User: What surface does my nanobody cover on its target, a cupin domain-containing protein from Spirosomataceae?

Target: MFLKTAPLKTLPASFLFFLSLTTGFAQHQHDAKAEQKSNPLSFAPVFATMLTDPELKDYKMDSSLMTVAPGGQDTVAHRHDAELFGYIVEGKVEIGLDKGAPKTYSAGQMFYEKRKIMHSLTRNPDPSTPAKVLIIFIIKNGRPGYTKEYK

Starting nanobody: QVQLQESGGGLVQAGGSLRLSCAASGSLGGIYEMGWYRQAPGKEREFVATITFLRVASYADSVKGRFTISRDNAKNTVYLQMNSLKPEDTAVYYCAVIRSPFYYSGDDDIYWGQGTQVTVSS

A model of the two together, with the target as the first chain:
Amino acid sequence: MFLKTAPLKTLPASFLFFLSLTTGFAQHQHDAKAEQKSNPLSFAPVFATMLTDPELKDYKMDSSLMTVAPGGQDTVAHRHDAELFGYIVEGKVEIGLDKGAPKTYSAGQMFYEKRKIMHSLTRNPDPSTPAKVLIIFIIKNGRPGYTKEYK
Amino acid sequence: QVQLQESGGGLVQAGGSLRLSCAASGSLGGIYEMGWYRQAPGKEREFVATITFLRVASYADSVKGRFTISRDNAKNTVYLQMNSLKPEDTAVYYCAVIRSPFYYSGDDDIYWGQGTQVTVSS
């Protein structure tokens, strides 16, 4: 869709130079605009609850509906400090985890992301239809301070 | 890109009450948690309470039944009502905004306020 404009080898060098030339000063201005504009992912909250079983008392469940725009792709790598399940409600989504080959999931299928796995790719391969994924987190209570304290 | 403005700390007698507030602004993204943590002199920062975007609250055992967290999503503001205060509650209280990288691009992001002092005298 956008990817016919530059050779790959030229892009890495230009890519590094843009990031380098946009050192700390340009990083403050351009990164916010470039990385947040045209975000192919959107999220709507669905349901959340404390888990009440005594063996799970320090955990909560949270969930959202992720929509991936037609042909949308997000390659920003991240890790999440939660157990995550994704169930495909509509369409198809390609998920890249760790260094493995990306896998495509269709409506009715489910994937699992263990705590702190590297999530490297979310892609909707359909150029005309959005994909919808129910995302479910199982999260330890107090995660933000808990995470900081264990660094 | 997230700014936090805290208020409501101060000095209070044991058994008294205080209400902390924290307003968040900037690049919050859609879904985020808010919370309160505290740090007493010579101790590590500890979890006090968090509240999800859908208002599910979690509390440290030491404050359950005495503290209540709430949020106003229209104002991006979190509150901590602290009742039945004890000298052990004396600490700097920090507001936090937590954005999961799955909901918003990037790694786990925690934004902290500058803290507000709560001192409970007996």
């Amino acid at each position: 869709m956008f990817l016919k404009t530059a050779p790959l080898k030229t892009l890495p060098a230009s890519f590094l130079f843009f990031l380098s030339l946009t050192t700390g000063f340009a990083q403050h201005q351009h990164d916010a605009k470039a990385e947040q504009k045209s975000n192919p992912l959107s999220f709507a909250p669905v349901f959340a609850t404390m888990l009440t079983d005594p063996e799970l008392k320090d955990y909560k469940m949270d969930s959202s509906l992720m929509t991936v725009a037609p042909g949308g792709q997000d390659t920003v790598a991240h890790r999440h400090d939660a157990e995550l399940f994704g169930y495909i409600v509509e369409g198809k989504v390609e998920i890249g985890l760790d260094k493995g080959a990306p896998k495509t999931y269709s409506a009715g299928q489910m994937f699992y992301e263990k705590r702190k796995i590297m999530h490297s790719l979310t892609r909707n391969p359909d150029p005309s239809t959005p994909a919808k994924v129910l995302i479910i987190f199982i999260i330890k209570n107090g995660r933000p301070g808990y995470t900081k304290e264990y660094k | 890109q997230v700014q936090l403005q805290e208020s409501g700390g101060g000095l209070v007698q044991a058994g008294g009450s205080l209400r902390l507030s924290c307003a968040a602004s900037g690049s919050l993204g859609g879904i985020y948690e808010m919370g309160w943590y505290r740090q007493a002199p010579g101790k590590e920062r500890e979890f006090v309470a968090t509240i999800t975007f859908l208002r599910v609250a979690s509390y440290a055992d030491s404050v359950k039944g005495r503290f209540t967290i709430s949020r106003d999503n229209a104002k991006n503001t979190v509150y901590l009502q602290m009742n039945s205060l004890k000298p052990e509650d004396t600490a700097v209280y920090y507001c936090a905004v937590i954005r999961s990288p799955f909901y918003y691009s990037g790694d786990d992001d925690i934004y902290w306020g500058q803290g507000t002092q709560v001192t409970v005298s007996s």

Expert: It covers a largely hydrophobic stretch of strands, including target F43, P45, M50 and F137, with charged K60 and D62 and neighboring loops. Every structure and binding effect described here is predicted by computation, not measured.

User: What does I98->L + P101->F do in the binder's CDR3?

Expert: I98 has no consistent partner, while P101 rests on target H78 and H80. The pair is predicted to improve binding greatly and becomes the parent, the design that further mutations build on. The binder repositions, with L98 against target G142 and P144, and F101 against F43, D62, S63, S64, I135 and F137. The ring plausibly fills a hydrophobic patch, though this trial cannot separate the two mutations.

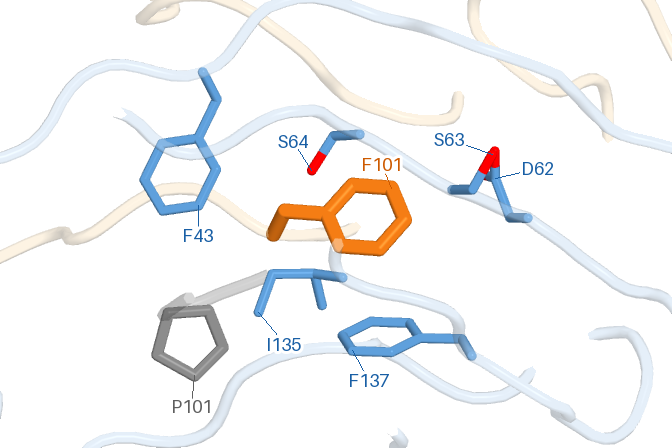
P101->F near target F43, I135 and F137, with the old binder overlaid on the new pose, the old side chain gray, the new orange and target residues blue. The close-ups each come from a single predicted structure, whose polar contacts are dashed; a bond that most other predictions lack is treated as absent in the text.

User: What about Y104->R?

Expert: Y104, in CDR3, only grazes target K148. The mutation is predicted to be harmless but offers no gain, so the parent stays. Arginine merely brushes target E35 and N39, suggesting that neither side chain contributes much.

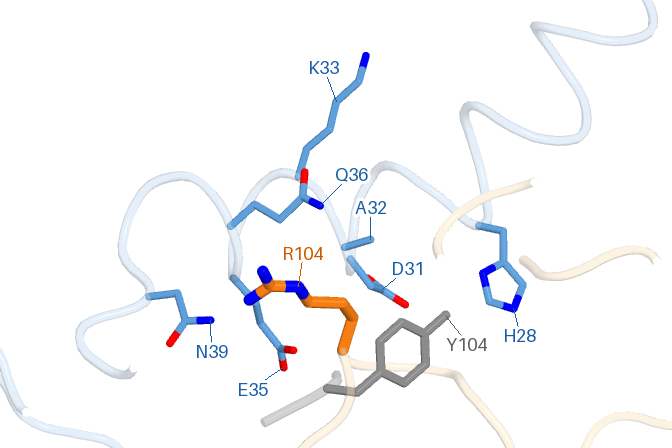
Y104->R with target E35 and N39.

User: And F53->L in CDR2?

Expert: F53 lies against target P45. Affinity is expected to stay about the same, and the parent is kept. The pose moves and leucine finds no lasting partner, so the ring's contact seems dispensable.

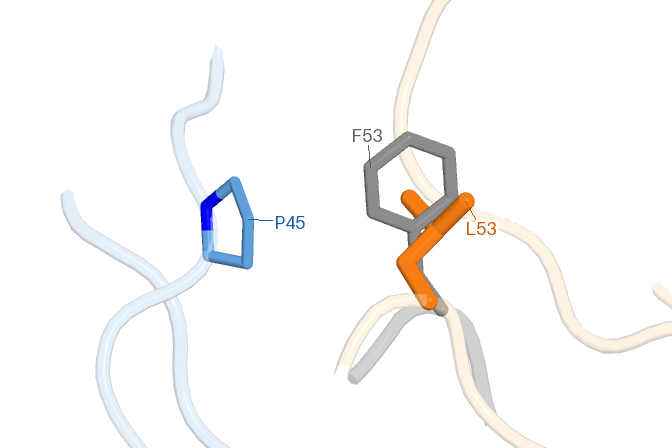
F53->L with target P45.

User: How does F101->V + I110->M fare?

Expert: F101 covers the patch around target F43 and F137, and I110, also in CDR3, touches P144. This variant is expected to be a weaker binder and is dropped. Methionine keeps that contact, while valine, in a shifted pose, meets target H80, L84, F137 and G145. Losing the ring is the likelier cause, although methionine may contribute.

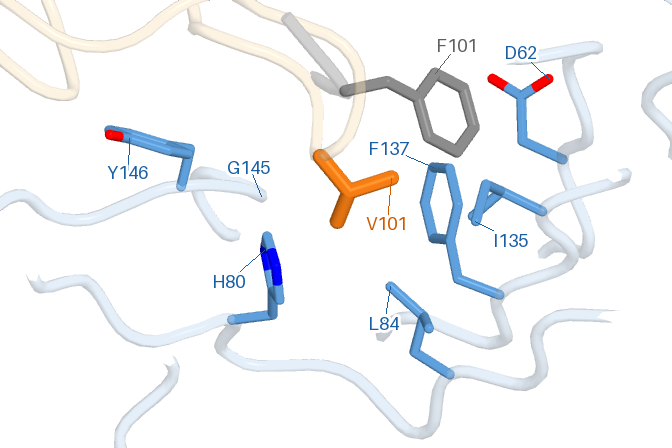
F101->V with target H80, L84, F137 and G145.

User: What happens with T52->E?

Expert: T52, in CDR2, leans on target K60. The mutation is strongly disfavored by the calculation. Glutamate touches target A48 and sits near D62, so repulsion between the acids probably outweighs any attraction to the lysine.

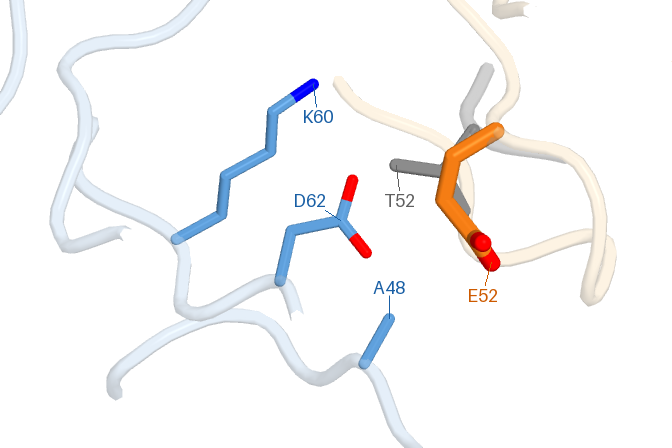
T52->E with target A48, K60 and D62.

User: And L54->F + Y103->R?

Expert: L54 in CDR2 contacts target P45 and F47, and Y103 in CDR3 contacts V76 and Y146. Together the mutations are predicted to be very harmful. The binder cannot be placed reliably, leaving no contacts to explain the result or to single out either mutation.

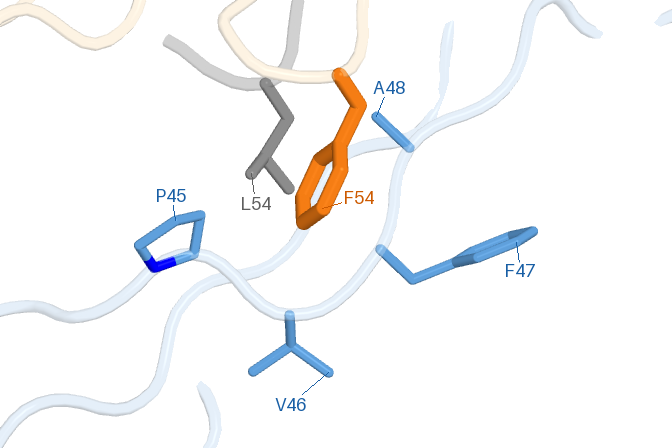
L54->F with target P45, V46, F47 and A48.

User: What does T52->A do?

Expert: The parent still has threonine against target K60. Alanine is expected to reduce affinity, so it is not kept. It only skims target D62, and the binder shifts, gaining CDR3 hydrogen bonds to target Y146 and Y150. Taken with glutamate, this suggests that the site suits a neutral side chain large enough to reach K60.

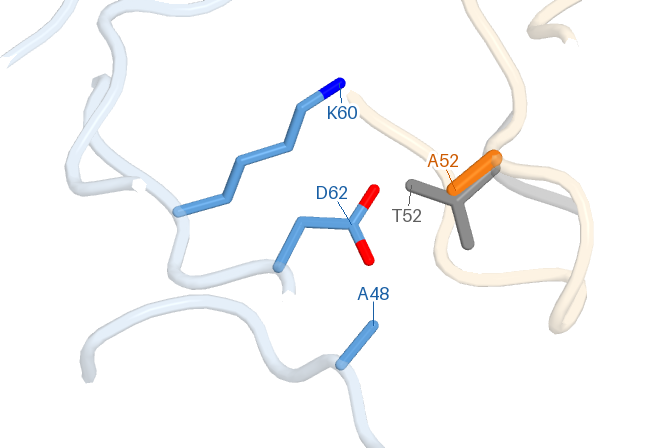
T52->A with target A48, K60 and D62.

User: What about S58->G?

Expert: S58, in CDR2, touches target M50 and hydrogen-bonds to N141. Glycine is favored by the calculation and joins the parent. It makes little contact with either residue, but binder T50 now meets N141. Removing the side chain may let this region settle more comfortably, though the contacts do not clearly explain the gain.

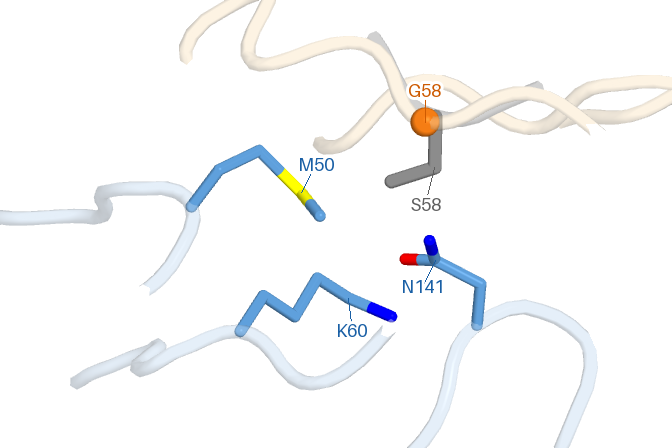
S58->G with target M50, K60 and N141.

User: How does F101->I compare with that parent?

Expert: F101 spans target F43, D62, S63, S64, I135 and F137. Isoleucine is predicted to impair binding. The pose changes, and of those partners it retains only F43 and F137, while binder L54 picks up target A48. Hydrophobicity alone seems insufficient, since neither isoleucine nor valine reproduces the ring's broad coverage.

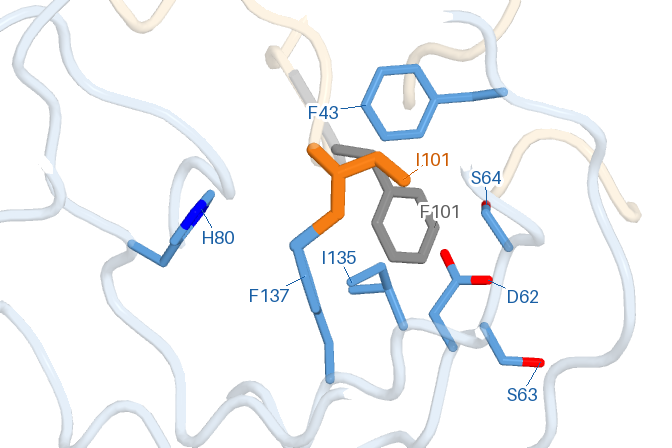
F101->I with target F43, S64, I135 and F137.

User: And T50->Y?

Expert: T50, in CDR2, sits against target N141. The variant is expected to be a much weaker binder. No dependable pose emerges, so it is only a guess that tyrosine is too bulky for this spot.

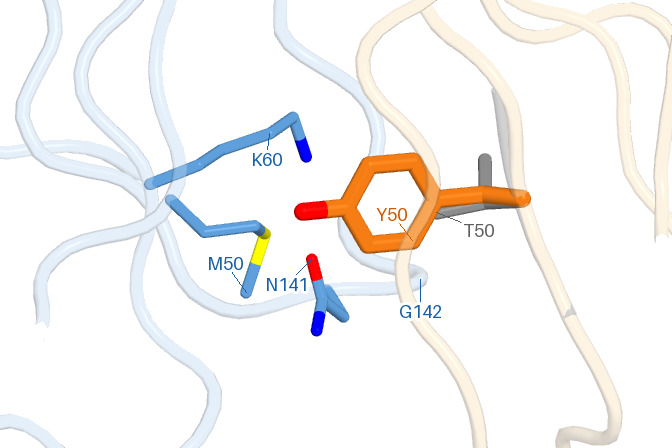
T50->Y, overlaid on the earlier design's pose, with target M50, K60, N141 and G142.

User: What does R99->L do?

Expert: R99, in CDR3, lies against target Y146 and forms a backbone-to-backbone hydrogen bond with G145. Leucine is expected to enhance affinity and is carried forward. Both interactions persist. Binder L54 gains target A48 and binder Y103 gains target K148, while binder T50 loses N141. Leucine may offer the tyrosine a nonpolar neighbor without bringing positive charge to a loop that already carries R143 and K148.

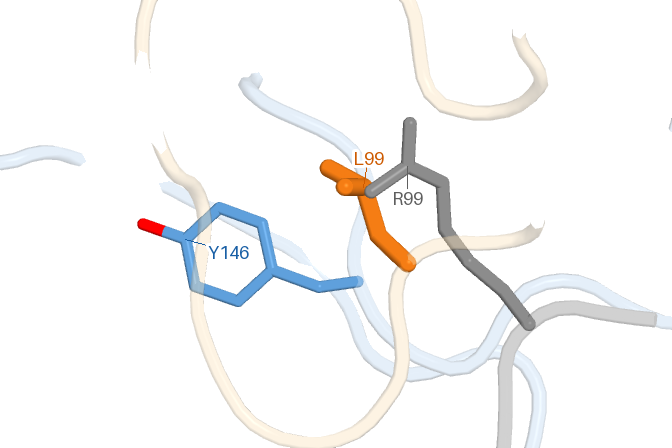
R99->L with target Y146.

User: What about F102->K?

Expert: F102, in CDR3, contacts target N39, L41, F43, D74 and Y146. Lysine is predicted to be harmful. It forms a salt bridge with target D74 and touches V76 and Y146, but the binder moves, and its L98 and L99 lose their packing on target P144 and Y146. That rearrangement may cost more than the salt bridge returns.

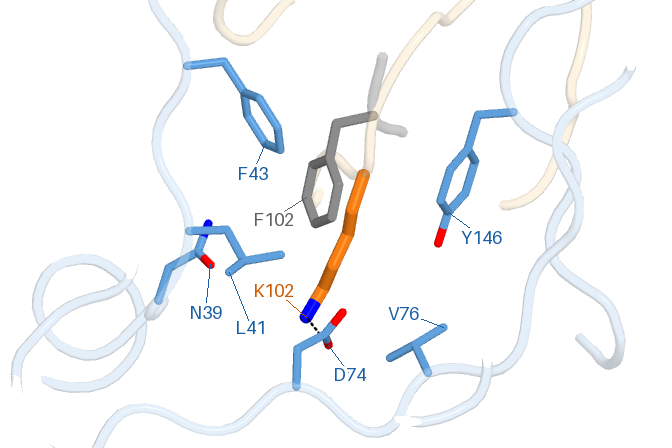
F102->K with target F43, D74, V76 and Y146.

User: And F102->T?

Expert: The parent's ring again reaches target N39, L41, F43, D74 and Y146. Threonine is predicted to leave binding about unchanged, and the parent stands. It touches only F43, so the ring's wider reach appears unnecessary. Lysine's penalty therefore probably reflects its charge or length more than the missing ring.

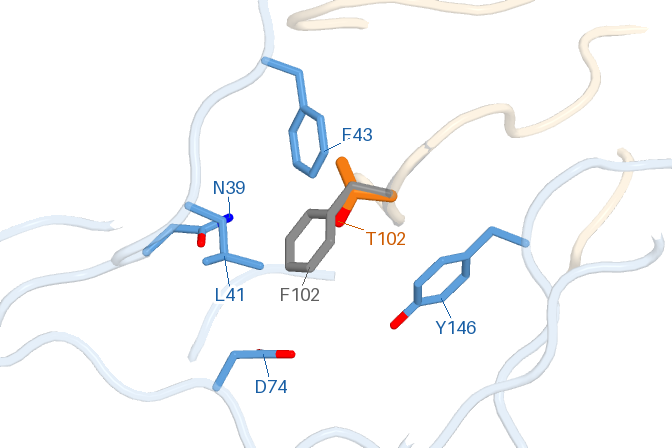
F102->T with target N39, L41, F43, D74 and Y146.

User: How does I31->L + G106->Y fare?

Expert: I31 in CDR1 rests on target F43, A44 and P45, and the backbone of G106 in CDR3 hydrogen-bonds to K148. The pair is disfavored by the calculation. Leucine loses A44, while tyrosine keeps the hydrogen bond. Binder D108 gains a salt bridge with target K151, but binder L98 and Y103 lose target P144 and K148. Looser packing may be responsible, and either mutation could cause it.

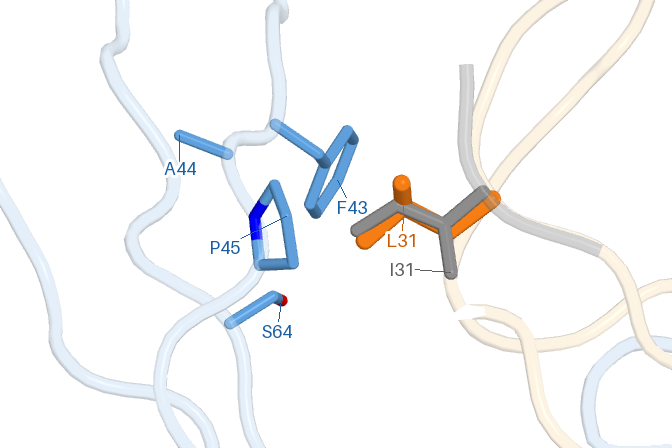
I31->L with target F43, A44, P45 and S64.

User: What happens with V56->L + Y103->E?

Expert: V56 in CDR2 touches target A48, T49 and M50, and Y103 touches V76, Y146 and K148. The combination is predicted to impair binding severely. In an altered pose, leucine adds target K60, while glutamate keeps only Y146. Binder S100 loses its backbone hydrogen bond to target Y146, and binder D107 its salt bridge to K148. A loosened hold on that loop is a plausible cause, but neither mutation is tested alone.

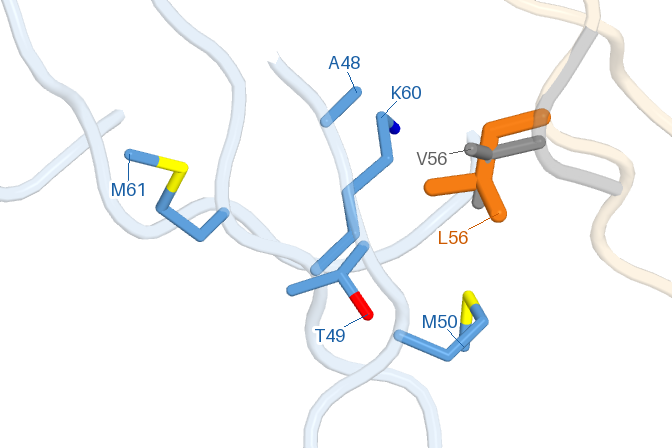
V56->L with target A48, T49, M50 and K60.

User: Which design comes out best, and what does this target want?

Expert: The best carries S58->G + I98->L + R99->L + P101->F and is expected to be a much stronger binder than the starting nanobody.

Final sequence: QVQLQESGGGLVQAGGSLRLSCAASGSLGGIYEMGWYRQAPGKEREFVATITFLRVAGYADSVKGRFTISRDNAKNTVYLQMNSLKPEDTAVYYCAVLLSFFYYSGDDDIYWGQGTQVTVSS

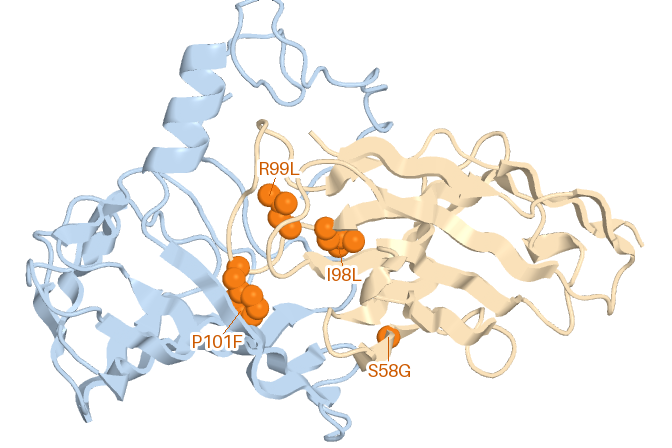
The whole final complex, with the target pale blue, the binder pale orange and side chains that differ from the start as orange spheres.

The predictions favor phenylalanine at binder position 101, spread across the strands bearing target F43, S64, I135 and F137. They also favor leucine at 99 beside target Y146, glycine at 58, and small, neutral threonines at 50 and 52. Leucine at 98 sits against target G142 and P144, though its own contribution is unknown.

In the modelled complex, CDR3 holds the target loop from G145 to K148 through backbone hydrogen bonds from binder 99, 100 and 106 and a salt bridge from D107. Nonpolar binder I31, L54 and V56 cover the target strand from F43 to M50, and binder E33 pairs with target K60. Positions 53, 102 and 104 each tolerate a nonaromatic replacement.

The calculations argue against smaller branched residues at 101, glutamate or alanine at 52, tyrosine at 50 and lysine at 102. Charged replacements for binder Y103 also look risky, although both appear only alongside another mutation.